A binder for this site on an AcrR family DNA-binding transcriptional regulator from Nocardiaceae faces a mixed chemical problem. The mostly helical surface sets nonpolar side chains among acidic and basic ones. Covering nonpolar groups generally helps binding, but taking water away from a charge is costly unless a suitable partner replaces it.

Target sequence: MTASARDRLIAGAIELLRTKGVAGTSVADLVAASGTARRSIYLNFPDGREELLEASSRAAGAVMSAQLRSALDVDDSAEALTEFVRVWADALEGSDYRAGCPIVAVALGGDQVPAGPSIAAEVFADWTGAIADRLVRGGVDEDTAASLATMIVASIEGATVMSIAQRSTEPLDRVTWHLRELVALHG

Starting nanobody (VHH) sequence: EVQLLESGGGLVQPGGSLRLSCAASGFSISGATMSWVRQAPGKGPEWVSAIDGFFDITDYADSVKGRFTISRDNSKNTLYLQMNSLRAEDTAVYYCAKGLLLYSGDFDYRGQGTLVTVSS

Folding the sequences together gives this model.
């Protein structure tokens, strides 16, 4: 339960990525968000800020993938989808619509996190793979499952961005309604 | 409207235990970063503990590690602070707070507080 300096740095970086994107992750921002000293960054991450942001992106992706797999354990596919979206809706409401997806943040981070796009691609592939596997177990053919999994992830991510901008879960609600219908048609 | 209502404070002898509760309304705590902050008479506010519901990360001030435990019950929308092995130095008004960051002292909302007095 007690966090190390490394754990504090990762937690702070993830929260900054979610709330301010890559541009809001200066060394000063990271020190403030983690409650650590500046030297702790370089002691734990010798390559500095970029290494910390890469490690933080991978850590966030791993947690989100585990949350996704837990949600997929529900027997009914439409209810599994609703449960997964509820996690996103809770996070939006809990942050007063100020915190988004850290994976999208690093995907769009460009030159500031050069490994960001490849890390994001790995995490998105893990998510679509998990969803596709669940759909195949429910009787959906592999090609359709892969296509549906991509649409599910893209729709939820897009609705999250819209929800932040609108300060409302209405985009998530609308997307979920249609995705539930589509999943029910195939499963 | 966001509301936080602390309870469970009182008078306790050194070495004793108390459990503080914070009933939240107007938002779901399951996705929020929640904190306990205390303020002793004549002193500034002190961060005590925080929990991040999305990543399930908890941490504590050094002065309370091993003695205090933060937890929450999402079905009751309630945050808890279990305080064991209380010391006179723990005497303070304890506040439950909602904010963005695990370690930040900047809060969007704070409750009215509940008084804990540790005295012989």
């Amino acid at each position: 339960m007690t966090a190390s300096a490394r754990d504090r740095l990762i937690a702070g970086a993830i929260e900054l990525l979610r709330t301010k994107g890559v541009a809001g992750t200066s060394v000063a921002d990271l020190v403030a968000a983690s409650g650590t000293a500046r030297r702790s960054i370089y002691l734990n991450f010798p390559d500095g800020r970029e290494e910390l942001l890469e490690a933080s992106s991978r850590a966030a992706g791993a947690v989100m993938s585990a949350q996704l797999r837990s949600a997929l354990d529900v027997d009914d596919s439409a209810e599994a989808l609703t449960e997964f979206v509820r996690v996103w809706a809770d996070a939006l409401e809990g942050s007063d619509y100020r915190a988004g997806c850290p994976i999208v943040a690093v995907a769009l981070g460009g030159d500031q996190v050069p490994a960001g796009p490849s890390i994001a691609a790995e995490v998105f592939a893990d998510w679509t793979g998990a969803i596709a596997d669940r759909l195949v177990r429910g009787g959906v053919d592999e090609d359709t499952a892969a296509s549906l999994a991509t649409m599910i992830v893209a729709s939820i991510e897009g609705a999250t961005v819209m929800s932040i901008a609108q300060r409302s879960t209405e985009p998530l609600d609308r997307v979920t309604w249609h995705l539930r219908e589509l999943v029910a048609l195939h499963g | 409207e966001v509301q936080l209502l602390e309870s469970g404070g009182g008078l306790v002898q050194p070495g004793g235990s108390l459990r503080l509760s914070c009933a939240a309304s107007g938002f779901s705590i399951s996705g929020a970063t929640m904190s306990w902050v205390r303020q002793a008479p004549g002193k500034g506010p002190e961060w005590v503990s925080a929990i991040d519901g999305f990543f399930d990360i908890t941490d504590y001030a050094d002065s309370v590690k091993g003695r205090f435990t933060i937890s929450r019950d999402n079905s009751k929308n309630t945050l808890y602070l279990q305080m064991n092995s209380l010391r006179a130095e723990d005497t303070a008004v304890y506040y439950c707070a909602k904010g963005l960051l695990l370690y930040s002292g900047d809060f969007d909302y704070r409750g009215q507080g509940t008084l804990v007095t540790v005295s012989s």

Numbering is sequential along each chain and follows no antibody scheme. Every structure and outcome here is a computed prediction, untested by experiment. Each variant edits the working design, the best binder so far, and is compared with it.

## Variant 1

Binder Phe55, in CDR2, rests against target Ile14, Ala60 and Val63, while Leu102, in CDR3, has no stable contact. What does p.Phe55Leu/p.Leu102Met do?

Result: Predicted affinity is higher, and both edits are kept. Leu55 meets target Ala11 and Ile14, and binder Ile57 now reaches target Asp7 and Ala11. Met102 finds no steady partner, suggesting that the gain comes from the smaller leucine letting CDR2 settle, though neither edit is tested alone.

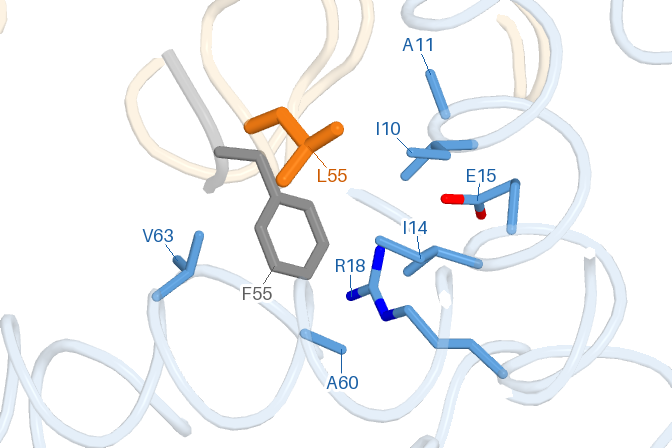
The p.Phe55Leu edit is shown near target Ala11, Ile14, Ala60 and Val63, with the old side chain gray, the new one orange and target residues blue. The close-ups each come from a single predicted structure, whose polar contacts are dashed; a bond that most other predictions lack is treated as absent in the text.

## Variant 2

Binder Phe27, in CDR1, grazes target Glu93, and binder Asp108, in CDR3, forms a salt bridge with target Arg98. How does p.Phe27Tyr/p.Asp108Thr fare?

Result: It comes out behind in the prediction and is dropped. Tyr27 only brushes target Gly94, and Thr108 has no lasting contact. The lost charge pair is the likelier cause.

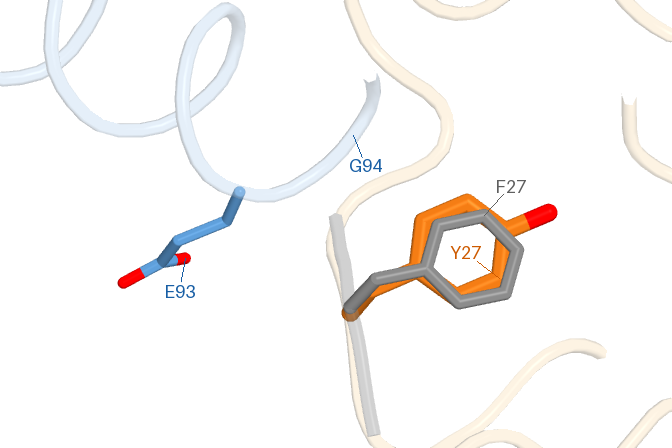
The p.Phe27Tyr edit appears beside target Glu93 and Gly94.

## Variant 3

Binder Ser30, in CDR1, lightly touches target Asp90, while binder Tyr103, in CDR3, lies against target Arg8, Ser34 and Gly35. What follows from p.Ser30Met/p.Tyr103Val?

Result: The pair is predicted to diminish binding greatly and is discarded. The binder has no reliable placement, so contacts cannot explain why. Valine may be too short to replace the aromatic ring.

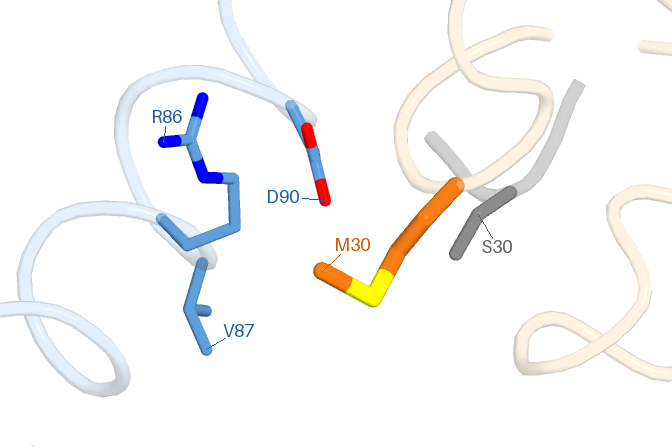
Target Arg86, Val87 and Asp90 are drawn with p.Ser30Met.

## Variant 4

In CDR2, binder Asp59 touches target Ala3 and pairs with target Arg8. Binder Ser30 still skims target Asp90. How does p.Ser30Lys/p.Asp59Phe compare?

Result: It is far inferior by the score, and the working design stands. No trustworthy complex emerges. Phenylalanine cannot form the salt bridge, although the lysine may share the blame.

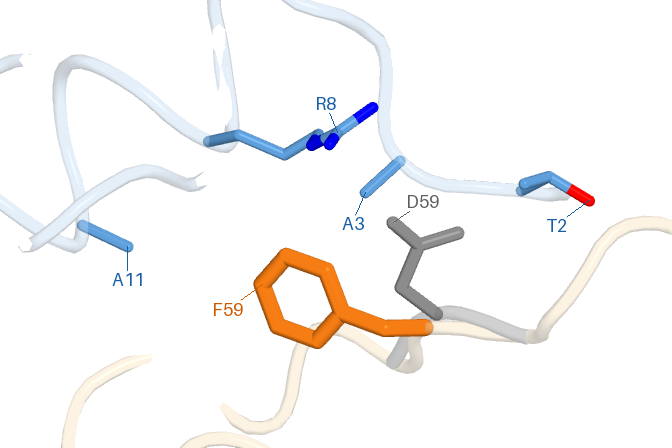
The p.Asp59Phe edit is overlaid on the earlier design's pose, near target Ala3 and Arg8.

## Variant 5

In CDR1, binder Ser28 hydrogen-bonds to target Asp90 and, through its backbone, Glu93. Binder Gly31 grazes target Asp90, Ala91 and Gly94, and binder Ala32 sits against that glycine. What happens with p.Ser28Asp/p.Gly31Thr/p.Ala32His?

Result: The combination is computed to be highly unfavorable and is rejected. Its position on the target is uncertain. A new acid beside target acids could repel them, and larger side chains could crowd the loop.

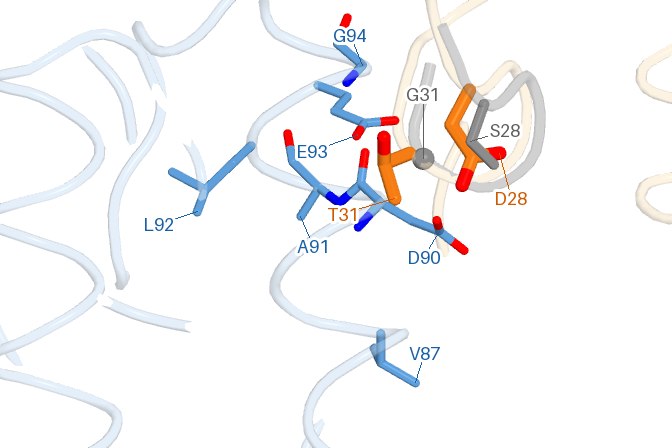
Laid onto the earlier design's pose, p.Ser28Asp/p.Gly31Thr appears with target Asp90, Ala91, Glu93 and Gly94.

## Variant 6

In CDR2, binder Asp52 sits near the like charge of target Glu15, and binder Phe54 nestles among target Ile14, Arg18, Ala60, Val63 and Met64. Does p.Asp52Arg/p.Phe54Trp help or hurt?

Result: Predicted affinity is much lower, so neither edit stays. The binder cannot be placed confidently. Although arginine offers an opposite charge, it or the tryptophan may be too bulky.

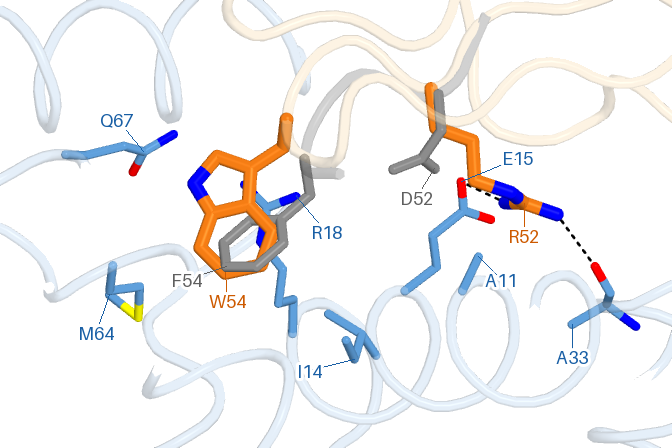
The p.Asp52Arg/p.Phe54Trp edits are shown with target Ile14, Glu15, Arg18 and Met64.

## Variant 7

Binder Phe54 occupies the largely nonpolar patch around target Ile14 and Val63, and binder Asp108 pairs with target Arg98. What does p.Phe54Tyr/p.Asp108Tyr bring?

Result: This variant comes out far behind in the prediction and is set aside. With no dependable structure, a buried hydroxyl and a lost salt bridge are only plausible explanations.

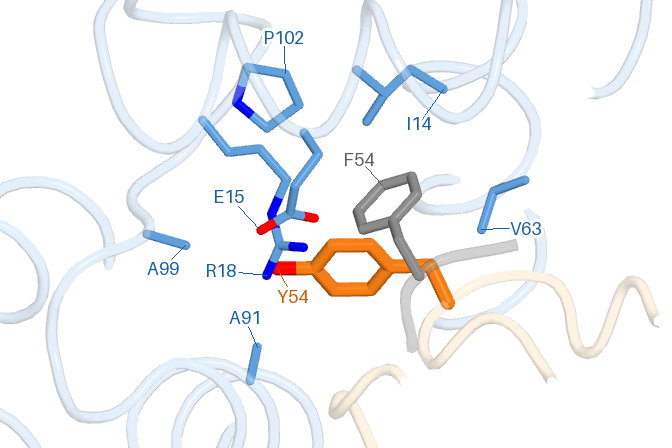
The p.Phe54Tyr edit is superimposed on the earlier design's pose among target Ile14, Arg18 and Val63.

## Variant 8

Binder Thr33, in CDR1, has no steady contact, and binder Asp52 lies near target Glu15. What is the effect of p.Thr33Asn/p.Asp52Asn?

Result: The edits are predicted to boost binding and join the working design. Asn52 hydrogen-bonds to target Glu15, which Asn33 brushes. Replacing an acid with a similarly sized amide probably turns repulsion into attraction. There are apparent costs: binder Ile57 and Tyr103 loosen from target Ala11 and Gly35, respectively, and framework Lys65 approaches the like charge of target Arg8.

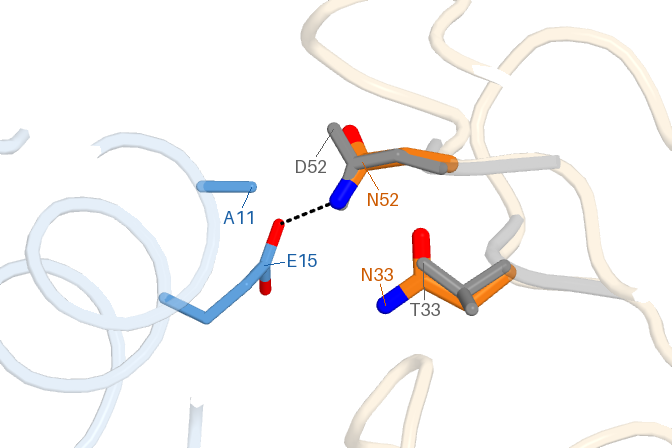
Target Ala11 and Glu15 accompany p.Thr33Asn/p.Asp52Asn.

## Variant 9

Binder Asn33 just reaches target Glu15, and binder Tyr103 leans on target Arg8 and Ser34. Where does p.Asn33His/p.Tyr103Trp lead?

Result: Predicted affinity is about the same, and the edits are not adopted. His33 rests on and hydrogen-bonds to target Glu15, while Trp103 adds target Ala11 to the tyrosine's contacts. Both rings seem tolerated, but added contacts need not bring a gain.

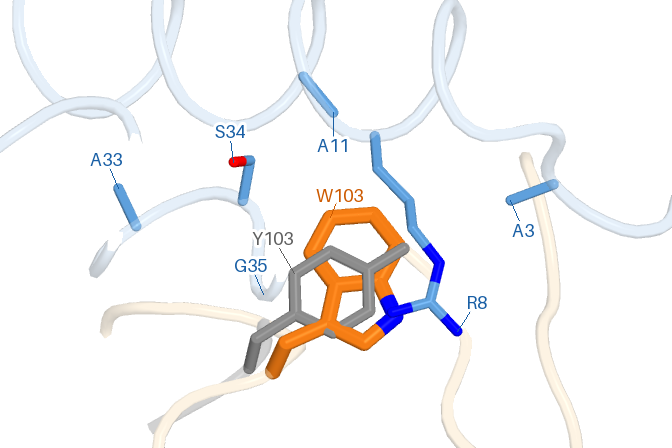
The p.Tyr103Trp edit is drawn with target Arg8, Ala11 and Ser34.

## Variant 10

Binder Ser28 hydrogen-bonds to target Asp90, and binder Leu101, in CDR3, grazes target Glu15. How does p.Ser28Thr/p.Leu101Glu perform?

Result: It is inferior by the score and is not kept. Thr28 still touches target Asp90 but hydrogen-bonds to Glu93 instead, while binder Glu101 skims target Leu16 and Ala33. Adding an acid near target Glu15 may be the cost.

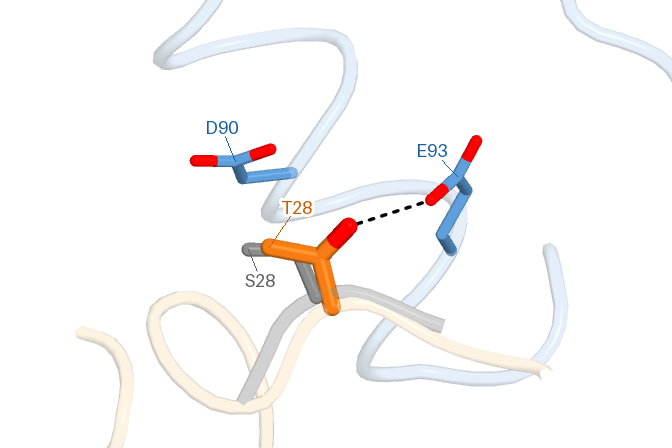
Target Asp90 and Glu93 appear with p.Ser28Thr.

## Variant 11

Binder Ala32 rests on target Gly94, and binder Ile57, in CDR2, lightly touches target Ala3, Asp7 and Ala11. Gly99, in CDR3, has no stable contact. What comes of p.Ala32Gln/p.Ile57Phe/p.Gly99Ser?

Result: The set is computed to be favorable and is carried forward. Phe57 presses against the residues isoleucine only grazed, Gln32 stays on target Gly94, and Ser99 has no steady partner. The backbone of binder Met102 gains a hydrogen bond to target Glu15, while binder Ser28 and Ser30 lose theirs to target Asp90. Fuller packing by the ring is a plausible reason, but no edit is isolated.

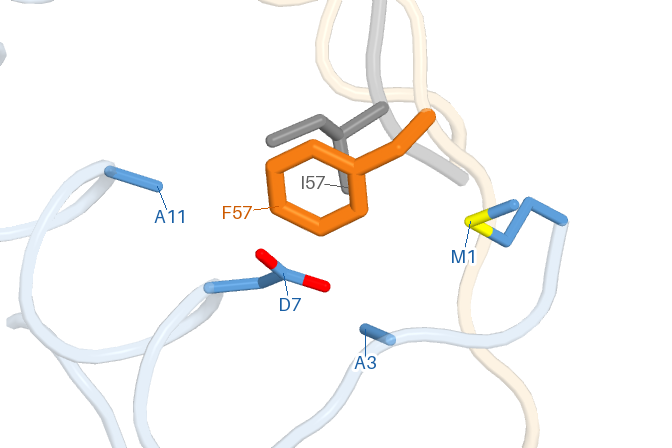
The p.Ile57Phe edit is shown beside target Ala3, Asp7 and Ala11.

## Variant 12

In CDR3, binder Leu100 lies against target Thr19, Ser95 and Arg98, and the backbone of binder Met102 bonds to target Glu15. What does p.Leu100Ser/p.Met102His change?

Result: Predicted affinity is far lower, and the pair is dropped. His102 preserves the backbone bond, but Ser100 merely brushes target Glu15. That points to the leucine's lost packing.

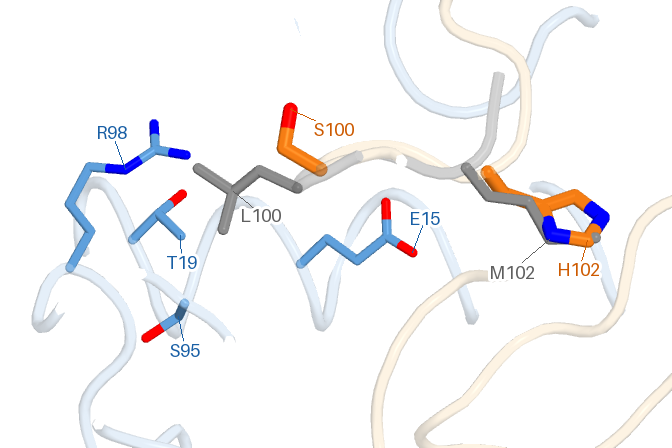
The p.Leu100Ser/p.Met102His edits appear with target Glu15, Thr19, Ser95 and Arg98.

## Variant 13

Binder Gln32 touches target Gly94, and binder Asn52 hydrogen-bonds to target Glu15. What if p.Gln32Ala/p.Asn52Asp restores their starting residues?

Result: The reversal comes out behind in the prediction and is discarded. Ala32 still meets target Gly94, and binder Ser28 and Ser30 regain their bonds to target Asp90. However, Asp52 again faces a like charge, binder Met102 loses its bond to target Glu15, and binder Leu55 leaves target Ile10. Satisfying Glu15 appears to matter more than bonding to Asp90.

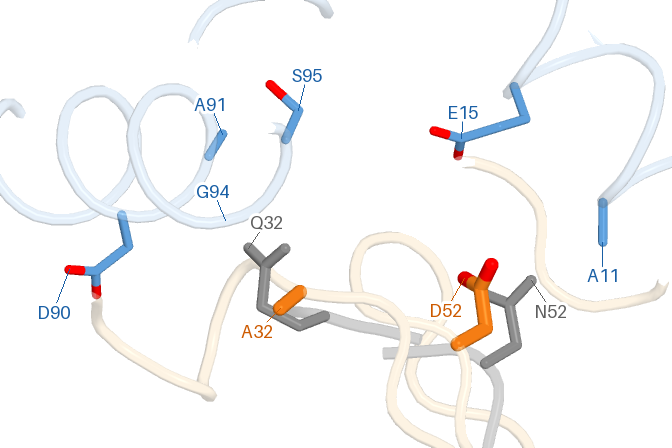
Target Glu15, Asp90 and Gly94 are drawn around p.Gln32Ala/p.Asn52Asp.

## Variant 14

Binder Asn52 bonds to target Glu15, binder Phe54 covers the patch around target Val63, and binder Asp108 pairs with target Arg98. How does p.Asn52Arg/p.Phe54Trp/p.Asp108Lys fare?

Result: By the score it is far inferior, leaving the working design unchanged. No reliable binding arrangement emerges. The crowding suspected in variant 6 may recur, and lysine would put a positive charge near target Arg98.

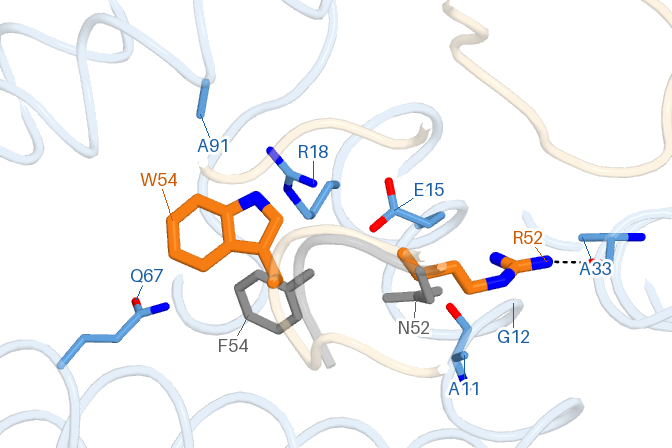
The p.Asn52Arg/p.Phe54Trp edits are pictured with target Ala11, Glu15 and Arg18.

## Variant 15

Binder Thr58, in CDR2, hydrogen-bonds to the target backbone at Met1 and Ala3. Binder Leu101 rests on target Glu15, and binder Tyr103 on target Arg8 and Ser34. What follows from p.Thr58Tyr/p.Leu101Lys/p.Tyr103Ser?

Result: These edits are predicted to diminish binding sharply, and none is retained. The complex is too uncertain to assign a cause, though position 103 loses its ring, as in variant 3.

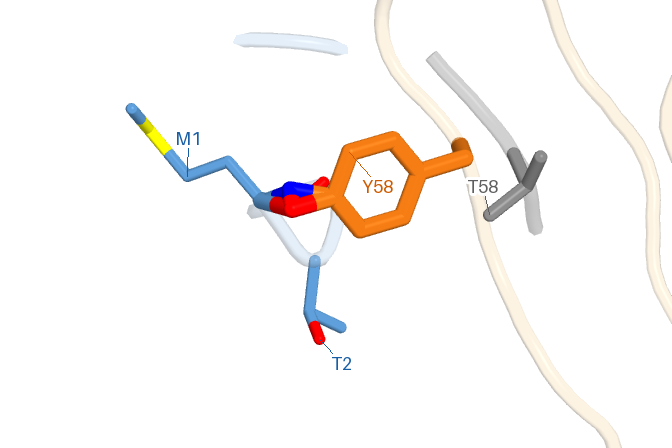
The p.Thr58Tyr edit appears near target Met1 and Thr2.

## Variant 16

Binder Asp59 touches target Ala3 and pairs with target Arg8, while the backbone of binder Met102 bonds to target Glu15. Does p.Asp59Gln/p.Met102Lys help or hurt?

Result: It is computed to be strongly unfavorable and is rejected. The binder's placement is unclear. As in variant 4, the acid at position 59 is gone, hinting that its salt bridge matters.

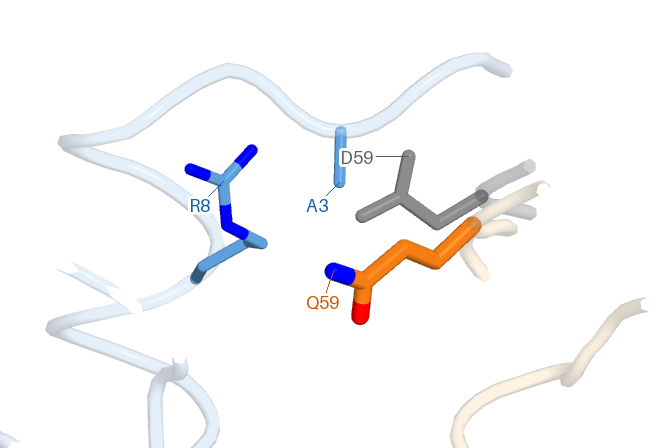
Target Ala3 and Arg8 are shown with p.Asp59Gln.

## Variant 17

Binder Leu100 contacts target Thr19, Ser95 and Arg98, and binder Asp108 pairs with that same arginine. What does p.Leu100Val/p.Asp108Gln do?

Result: It comes out far behind in the prediction and is not adopted. Val100 only grazes target Glu15, Thr19 and Arg98, and Gln108 skims the region around Arg98 without a salt bridge. New contacts by binder Gln32, Leu101 and Tyr103 apparently cannot offset the looser hold there.

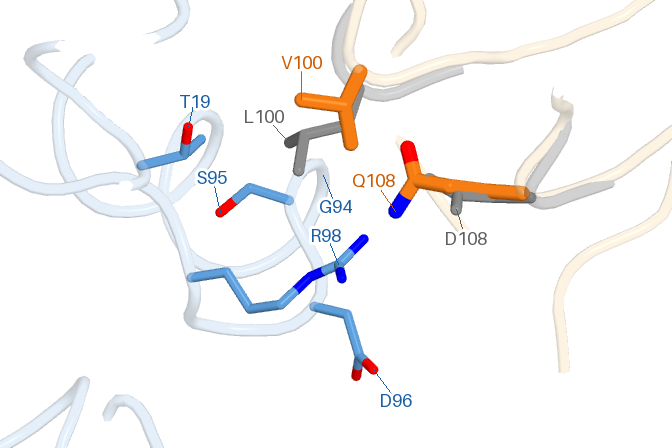
The p.Leu100Val/p.Asp108Gln edits are drawn with target Thr19, Ser95 and Arg98.

## The final design

The best design is variant 11, which carries p.Ala32Gln/p.Thr33Asn/p.Asp52Asn/p.Phe55Leu/p.Ile57Phe/p.Gly99Ser/p.Leu102Met. It is far superior to the start by the score, and its interface is predicted with confidence.

Final sequence: EVQLLESGGGLVQPGGSLRLSCAASGFSISGQNMSWVRQAPGKGPEWVSAINGFLDFTDYADSVKGRFTISRDNSKNTLYLQMNSLRAEDTAVYYCAKSLLMYSGDFDYRGQGTLVTVSS

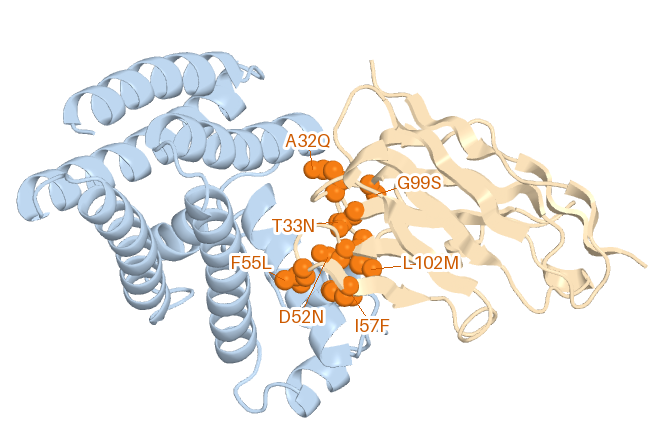
The whole final complex shows the target in pale blue, the binder in pale orange and side chains that differ from the start as orange spheres.

## What this target wants

The predictions favor nonpolar CDR2 side chains of fitting size: Phe54 among target Ile14, Val63 and Met64, Leu55 against target Ile10, Ala11 and Ile14, and Phe57 over target Ala3, Asp7 and Ala11. In CDR3, they favor leucine at position 100 and an aromatic ring at 103.

The preferred polar partners depend on the target's charge. Target Arg8 and Arg98 pair with binder acids, Asp59 and Asp108. Target Glu15 takes neutral hydrogen-bond donors: binder Asn33, Asn52 and the Met102 backbone. Binder Thr58 and Lys98 add bonds to the target's backbone.

The predictions argue against placing acids near target Glu15, removing either salt bridge, enlarging binder Phe54, or shrinking binder Leu100 or Tyr103. Each warning is an inference, since every variant combines edits.